# Mutating a nanobody against ribonuclease P protein

The target is the ribonuclease P protein component of Aeromonas hydrophila subsp. hydrophila.

Target sequence: MPTQHTFSRELRLLTPEHFKRVFAEPVRAASPQITLLACPNTLEHPRLGLAVPKKALKRAVWRNRVKRVVRESFRLNQANLPAIDIVVIAKAGVKEMDNEELFKLLEKLWRTLSRRCNG

Starting nanobody, numbered sequentially rather than by an antibody scheme: QVQLQESGGGLVQAGGSLRLSCAASGTNFDEDTFGWYRQAPGKQREWVAGILPGYPPFYADFVKGRFTISRDNAKNTVFLQMNSLKPEDTAVYYCNRLTGSDDSEDDPWGKGTQVTVSS

Backbone model:
């Protein structure tokens, strides 16, 4: 398909203050490989921030793959998410997952996050 | 089993200093995000500070540069250095892990450590 799917600036968490709000009272969805922390925002859409530390993933190619998969999964699922700011924290275990496994894990985590934000 | 044990509290005069410690076991300490929280009598527990590996620490607005969160990975210990203490800082202080290993129940809270600041 020739359609470009962009991850616009309005969908991204861009500042330390955005991350601070999420950490203060987060709603959590977690697995051994990835933790999502989220909090309500005042917008009409979710936002995504990524924490893919070098300590967890030492090779740039590993970090870039994880970032790409997370952004694509968010893009495909954002219509089903409430208006929350989400920080995705990648841990070392993600390097042992292929893309299909990582997509499936993220779909589960988005659903968990939506459920906990509505409950 | 995750266990968090807080220590270092005590009675101190206003303007004084204390250093709190949080010994963690049963965690993936190097990759986990930790926070300090406090609960004063008759109030809800509130977040004080957080530390995400590979990122600068985050602080609640009321801290105003008086507290510093840090970690020592060799000792599996999180610290909270508290300076310029005020009577309103009187509370039981707790640490907690924000990044779990799965979606089961949140990690248990420890007993906390009492900080009492006299005028």
């Amino acid at each position: 398909m020739p359609t470009q799917h962009t991850f616009s600036r309005e969908l991204r968490l861009l500042t330390p203050e955005h991350f601070k709000r999420v950490f203060a009272e987060p709603v959590r969805a977690a697995s051994p490989q990835i933790t999502l922390l989220a909090c309500p925002n005042t917008l009409e859409h979710p936002r995504l921030g990524l924490a893919v530390p070098k300590k967890a993933l030492k090779r740039a190619v590993w970090r870039n793959r994880v970032k790409r998969v997370v952004r694509e999964s968010f893009r495909l699922n954002q219509a089903n998410l409430p208006a929350i700011d989400i920080v995705v924290i990648a841990k070392a275990g993600v390097k042992e997952m292929d893309n299909e496994e990582l997509f499936k894990l993220l779909e589960k985590l988005w659903r968990t996050l939506s459920r906990r934000c509505n409950g | 089993q995750v266990q968090l044990q807080e220590s270092g509290g005590g009675l101190v005069q206003a303007g004084g200093s204390l250093r709190l410690s949080c010994a963690a076991s049963g965690t993936n300490f190097d990759e986990d995000t930790f926070g300090w929280y406090r609960q004063a009598p008759g109030k809800q527990r509130e977040w004080v500070a957080g530390i995400l590996p590979g990122y600068p620490p985050f602080y609640a607005d009321f801290v105003k540069g008086r507290f510093t969160i840090s970690r020592d990975n060799a000792k599996n210990t999180v610290f909270l250095q508290m300076n310029s203490l005020k009577p309103e800082d009187t509370a039981v202080y707790y640490c907690n892990r924000l990044t779990g290993s799965d979606d089961s129940e949140d990690d248990p809270w420890g007993k906390g450590t009492q900080v009492t600041v006299s005028s």

Every structure and outcome here comes from computational prediction, and none is measured.

## Variant 1

Up, down or flat: where does predicted binding go after mutating the binder's Glu31 to Trp and Gly100 to Asp?

Far down. In the starting design, Glu31 in CDR1 hydrogen-bonds to the backbone of target Ala92, and the backbone of Gly100 in CDR3 bonds to target Lys91. The variant cannot be placed reliably on the target, so neither mutation can be singled out. The starting nanobody remains the working design.

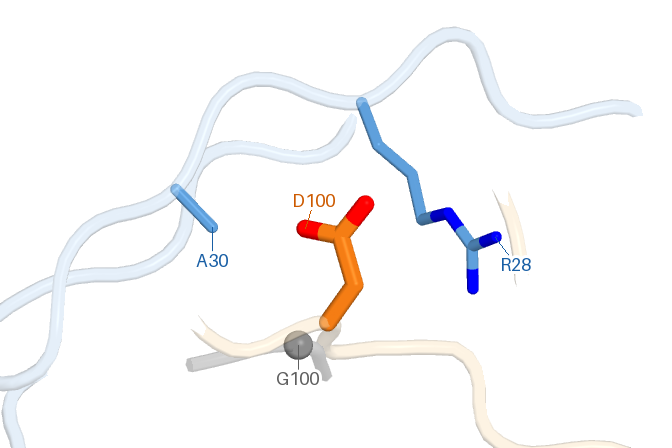
Gly100 to Asp near target Arg28 and Ala30, with the old residue gray, the new one orange and the target's residues blue. These views use one predicted model apiece and draw its polar contacts as dashes; the discussion ignores those that don't recur across predictions.

## Variant 2

True or false: Phe58 to Tyr with Gly100 to Met makes the nanobody a weaker predicted binder?

True, much weaker, with no dependable bound structure. Phe58 in CDR2 rests against target Pro16, Phe19, Lys20 and Phe23. A hydroxyl may suit this largely nonpolar helical patch poorly, but methionine could also disturb CDR3. Both mutations are dropped.

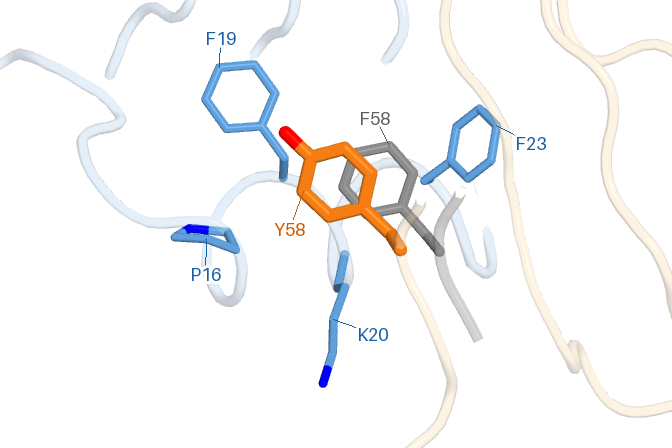
Phe58 to Tyr beside target Pro16, Phe19, Lys20 and Phe23.

## Variant 3

Tyr55 to Asp with Gly100 to Trp: keep or toss?

Toss; predicted binding worsens greatly. Tyr55 in CDR2 lies against target Ala51 and Pro53, a surface that a short, charged aspartate would probably cover poorly. With no trustworthy complex to inspect, the tryptophan's part is unknown.

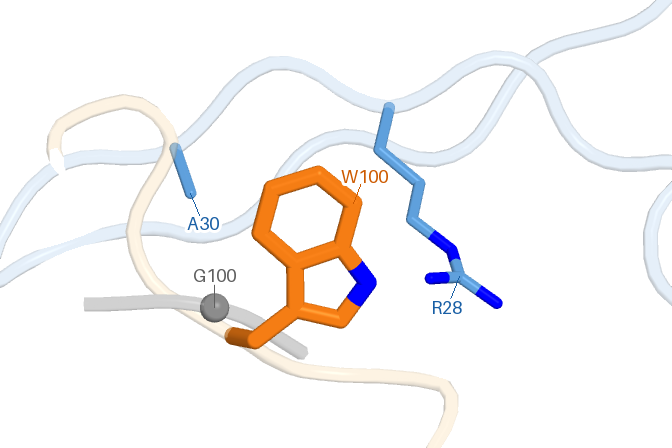
Gly100 to Trp near target Arg28 and Ala30.

## Variant 4

Would mutating the binder's Pro53 to Ser and Phe58 to Leu tighten or loosen its modelled grip?

Tighten it. Leu58 meets target Pro16, Phe19, Lys20 and Phe23, just as phenylalanine does. The binder's old proline only grazes target Pro53, and serine grazes target Pro53 and Lys55. Such similar contacts do not explain the gain, though leucine may fit more comfortably or serine may relax CDR2. This becomes the working design.

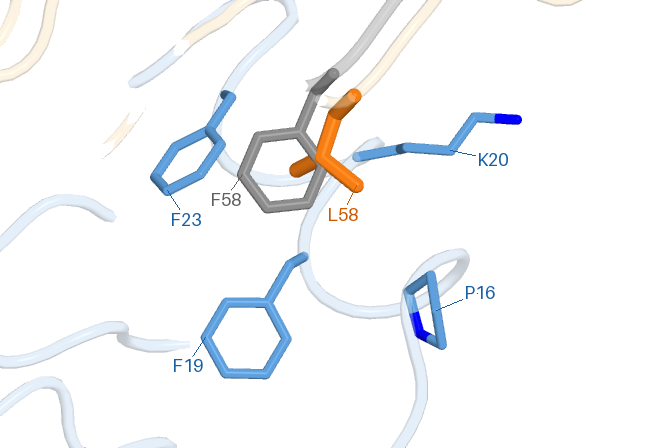
Phe58 to Leu beside target Pro16, Phe19, Lys20 and Phe23.

## Variant 5

After Leu98 to Tyr and Asp107 to Val, is computed binding up, down or flat?

Down. In CDR3, Tyr98 retains leucine's packing against target Phe23, Pro26 and Leu37 and adds a hydrogen bond to that phenylalanine's backbone. Val107 trades a salt bridge with target Arg28 for packing. Elsewhere, binder Asn96 gains a hydrogen bond to that arginine, but Leu58 leaves target Pro16 and Gly100 loses its backbone bond to target Thr35. The new bonds apparently fail to repay the losses, and the working design stands.

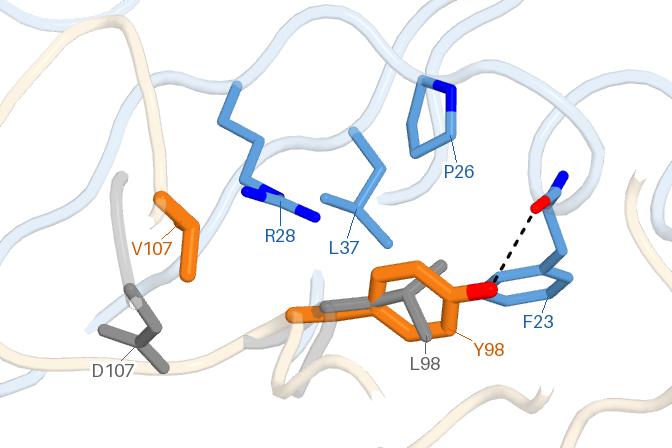
Leu98 to Tyr and Asp107 to Val with target Phe23, Pro26, Arg28 and Leu37.

## Variant 6

True or false: Leu58 to Tyr, Leu98 to Phe, Asp102 to Trp and Asp103 to Tyr together weaken predicted binding?

True, and severely; no convincing complex forms. In the working design, both leucines touch target Phe23, Asp102 skims target Ala30 and Ser31, and the Asp103 backbone bonds to target Ala30 and Arg116. So much aromatic bulk may crowd the interface. None is retained.

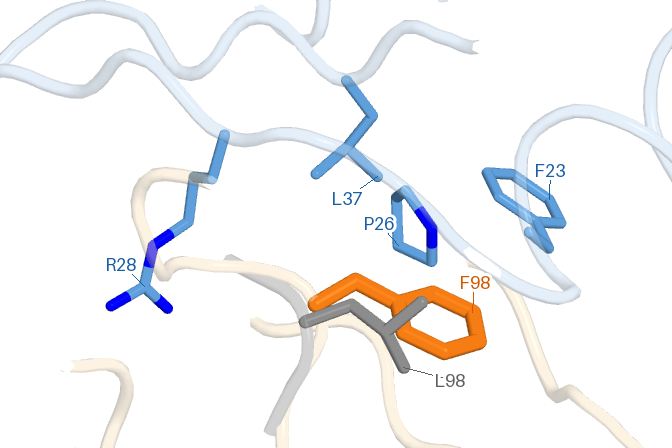
Leu98 to Phe, overlaid on the earlier design's pose, with target Phe23, Pro26, Arg28 and Leu37.

## Variant 7

Keep or toss the combination of Ser53 to Ile, Arg97 to His, Leu98 to Asn and Ser101 to Gly?

Toss; expected binding falls sharply, and the nanobody's placement becomes uncertain. Both serines make only glancing contact beforehand, while Arg97 sits near the like charge of target Arg28. Any relief from that repulsion seems outweighed, perhaps because polar Asn98 would face nonpolar target Phe23, Pro26 and Leu37.

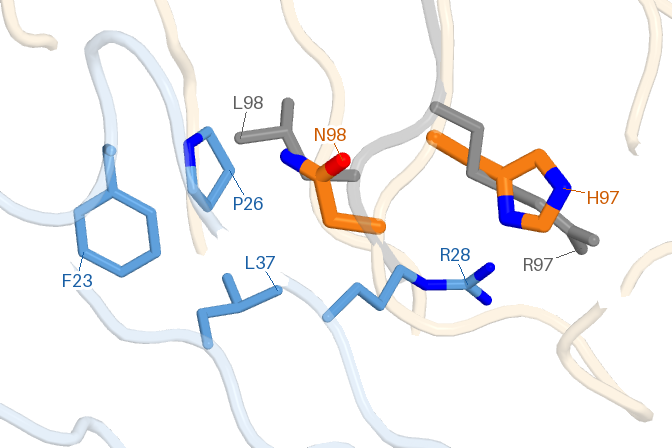
Leu98 to Asn and Arg97 to His with target Phe23, Pro26, Arg28 and Leu37.

## Variant 8

Would Tyr55 to Lys, Leu58 to Tyr, Leu98 to Pro and Asp107 to Ala tighten or loosen the predicted hold?

Loosen it greatly. These mutations alter nonpolar packing in both CDR2 and CDR3 and remove the charge that pairs with target Arg28. Proline may also distort CDR3, but there is no reliable structure to show which change matters. The variant is discarded.

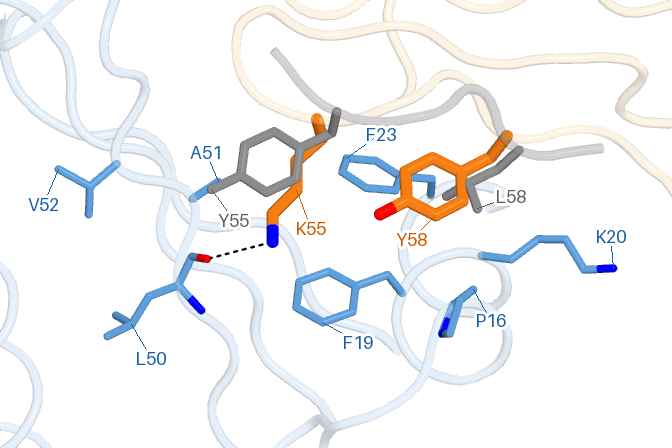
Leu58 to Tyr and Tyr55 to Lys near target Pro16, Phe19, Phe23 and Ala51.

## Variant 9

Up, down or flat: how does modelled binding respond to Glu31 to Gln, Tyr59 to Gln, Thr99 to Tyr and Asp103 to Asn?

It goes far down, leaving no credible arrangement. Thr99 nestles against target Thr35 and Ile89, where tyrosine may be too large. The binder's Glu31, Tyr59 and Asp103 all hydrogen-bond to the target too, so the cause stays open. The working design is unchanged.

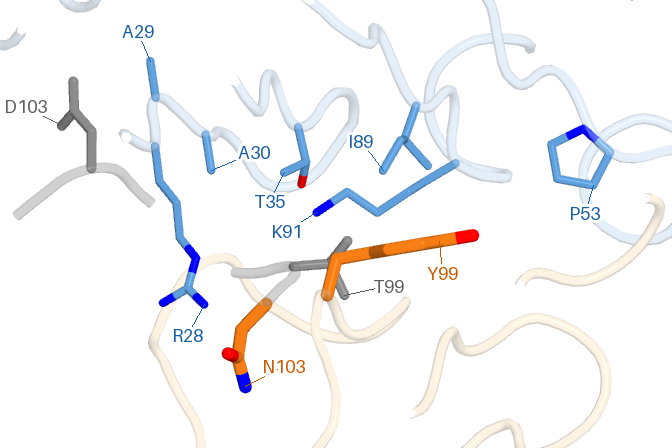
Thr99 to Tyr and Asp103 to Asn near target Ala30, Thr35, Ile89 and Lys91.

## Variant 10

True or false: Leu98 to Glu with Asp102 to Gln gives a weaker computed binder?

True, by a wide margin, and the pair is rejected. Asp102 makes little contact, whereas Leu98 lies against target Phe23, Pro26 and Leu37. Burying a charge there is a plausible cost, although the variant's structure is too uncertain to confirm it.

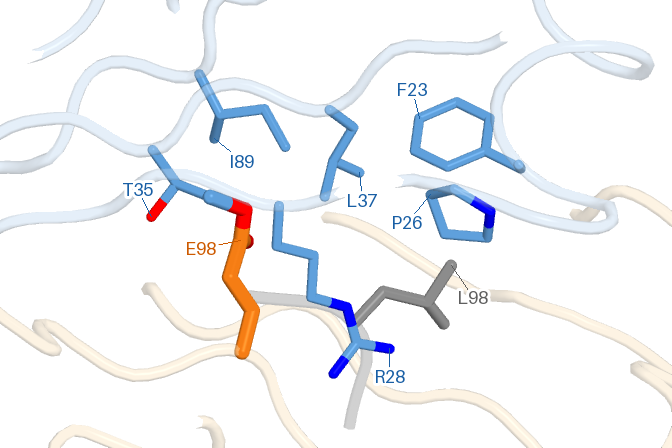
Leu98 to Glu near target Phe23, Pro26, Leu37 and Ile89.

## Variant 11

Asp102 to Gln with Asp107 to Ser: keep or toss?

Keep; predicted binding improves. Where Asp102 only skims the surface, Gln102 makes a backbone hydrogen bond to target Arg28, while Ser107 gives up the salt bridge to that arginine.

CDR3 seems to resettle. Its Thr99 gains a backbone bond to target Lys91, Ser101 meets target Pro32, and Asp103 forms a salt bridge with target Arg116. Backbone bonds are lost from Gly100 to target Thr35 and Lys91, and from Asp103 to target Ala30. Since this new working design tolerates Gln102, Glu98 is the likelier culprit in variant 10.

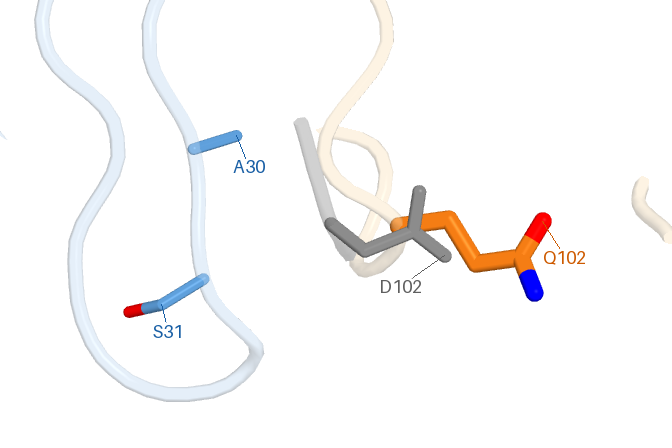
Asp102 to Gln beside target Ala30 and Ser31.

## Variant 12

Do Ser101 to Pro and Ser104 to Pro tighten or loosen the expected grip?

They loosen it. Pro101 only brushes target Pro32, where serine packs, and Pro104 replaces a backbone hydrogen bond to target Arg28 with packing. The binder also loses Leu98's contact with target Leu37 and the bonds from Gln102 and Asp103 to target Arg28 and Ala30. Proline restricts the backbone and lacks an amide hydrogen, so either mutation could misalign the loop. The pair is dropped.

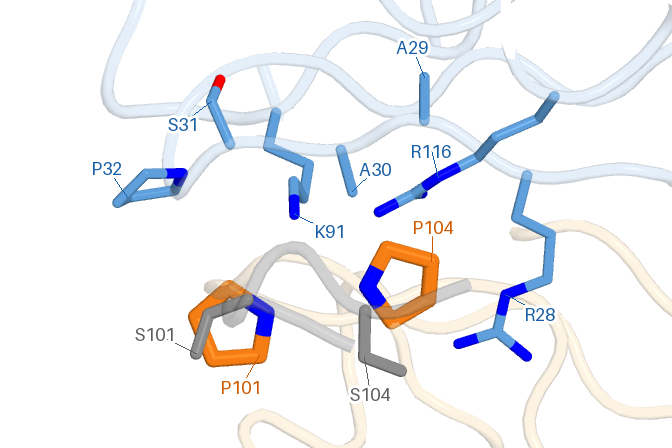
Ser101 to Pro and Ser104 to Pro near target Arg28, Ala30 and Pro32.

## Variant 13

With Glu31 to Tyr, Tyr55 to Arg, Gly100 to Glu and Ser101 to Lys, is predicted binding up, down or flat?

Far down, despite new contacts. Tyr31 swaps a hydrogen bond for packing around target Lys91 and Ala92. Arg55 leaves target Ala51 and Pro53 for target Phe19 and the Leu50 backbone, and Lys101 still touches target Pro32. However, binder positions 100, 102 and 104 lose their backbone bonds to target Arg28, and Asp103 loses its side-chain bond to target Ala30. Those losses probably dominate. The working design stays.

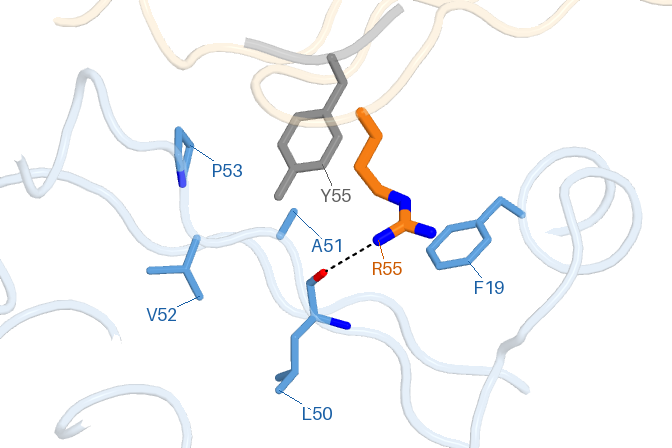
Tyr55 to Arg near target Phe19, Leu50, Ala51 and Pro53.

## Variant 14

True or false: Ser104 to Val with Glu105 to Pro weakens modelled binding?

True, drastically, and no clear binding mode remains. Beforehand, the Ser104 backbone bonds to target Arg28 and Glu105 leans on target Arg116. A branched valine beside a rigid proline may prevent the loop shape these contacts need. Neither is kept.

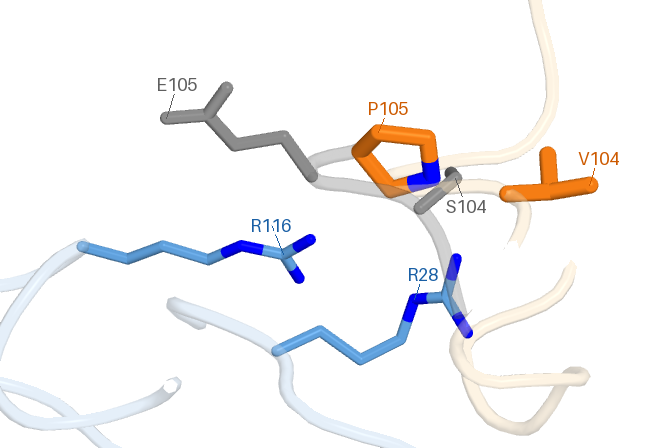
Glu105 to Pro and Ser104 to Val with target Arg28 and Arg116.

## Variant 15

Ser53 to Tyr, Tyr55 to Thr, Ser101 to Pro and Glu105 to Asp: keep or toss?

Toss; computed binding is much worse. Tyr53 gains contact with target Lys55 and Ala56, and Pro101 makes a backbone bond to target Arg28. But Thr55 loses tyrosine's packing against target Ala51 and Pro53, and Asp105 hardly reaches target Arg116, perhaps because both are shorter. The bonds from Gln102 and Asp103 to target Arg28 and Ala30 disappear again.

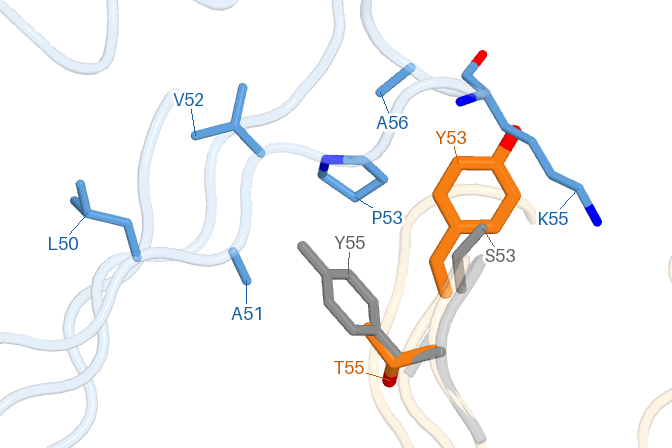
Tyr55 to Thr and Ser53 to Tyr near target Ala51, Pro53, Lys55 and Ala56.

## Variant 16

Would Leu98 to Pro with Ser101 to Asp tighten or loosen the predicted grip?

Loosen it severely, leaving the complex unresolved. Leu98 covers target Phe23 and Leu37 while its backbone bonds to target Arg28, and proline could compromise both roles. Aspartate may also sit poorly where Ser101 meets target Pro32. Both are set aside.

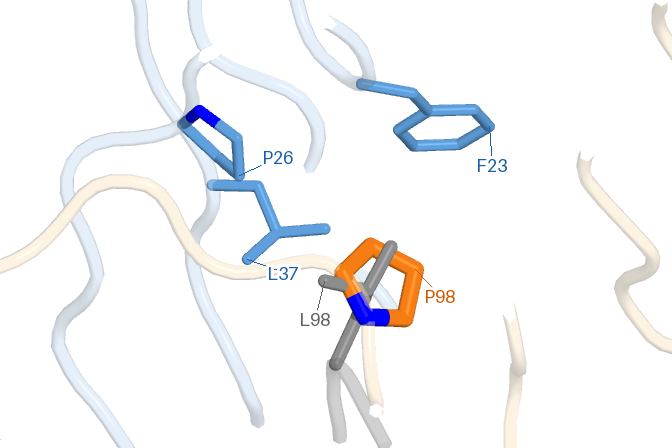
Leu98 to Pro, overlaid on the earlier design's pose, with target Phe23, Pro26 and Leu37.

## Variant 17

Up, down or flat: what is expected of binding after Asp30 to Trp, Gly100 to Trp, Ser101 to Pro and Glu105 to Tyr?

Up, and the mutations are kept. Asp30 in CDR1 has no lasting contact, but Trp30 spreads over target Lys55, Ala56 and Ala92. Trp100 preserves the backbone bond to target Arg28, while Pro101 and Tyr105 maintain packing against target Pro32 and Arg116, respectively. Binder Ser107 now rests on target Arg28.

The surface covered by Trp30 may explain the gain, but no variant isolates it. Trp100 and Pro101 both appear in earlier losing variants, so a poor combination need not condemn each member.

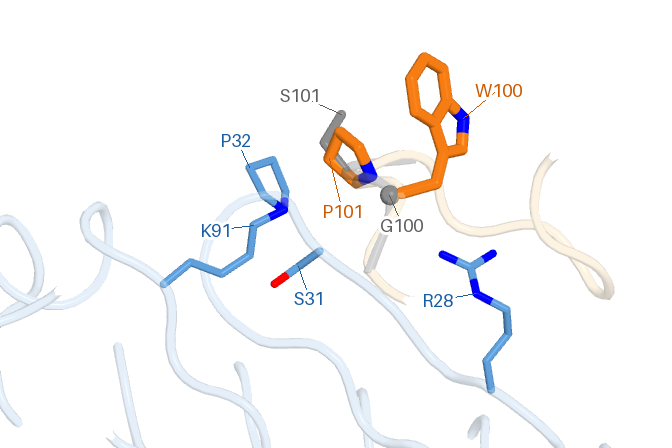
Gly100 to Trp and Ser101 to Pro with target Arg28, Ser31, Pro32 and Lys91.

## What the target wants

Variant 17, which also carries the mutations of variants 4 and 11, is the best design overall. It has a confidently modelled interface and is predicted to bind far better than the starting nanobody.

Final sequence: QVQLQESGGGLVQAGGSLRLSCAASGTNFWEDTFGWYRQAPGKQREWVAGILSGYPPLYADFVKGRFTISRDNAKNTVFLQMNSLKPEDTAVYYCNRLTWPQDSYDSPWGKGTQVTVSS

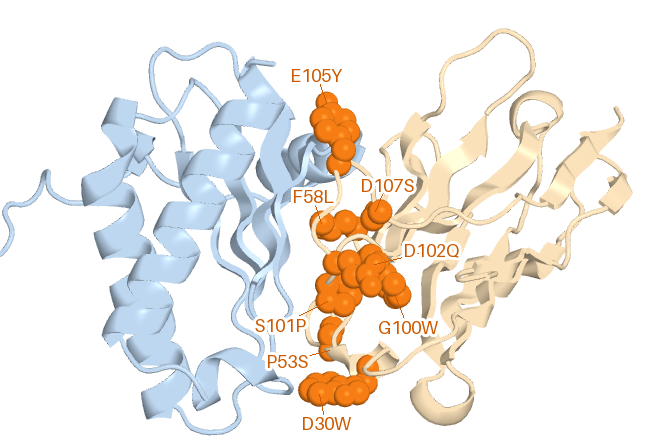
The final complex, with the target pale blue, the binder pale orange and side chains that differ from the start as orange spheres.

The predictions favor nonpolar cover around target Phe23 and Leu37, supplied by binder Trp47, Leu52, Leu58 and Leu98. They also favor a compact Thr99 against target Thr35 and Ile89, an aromatic Tyr55 on target Ala51 and Pro53, and possibly a broad ring at binder position 30.

Around this packing, the favored design pairs its acidic Asp32, Asp61 and Asp103 with target Lys91, Lys20 and Arg116, respectively, and its Glu31 bonds to the backbone of target Ala92. CDR3 holds target Arg28 mainly through backbone hydrogen bonds, so loop shape appears to matter more than side-chain size at positions 100 to 102.

The predictions argue against replacing the binder's Leu98 or Tyr55, placing tyrosine at its position 58, or putting proline at 104 or 105. Every variant with such a change fares worse, although always alongside other mutations. New contacts seem a poor trade when they cost CDR3 its hold on target Arg28.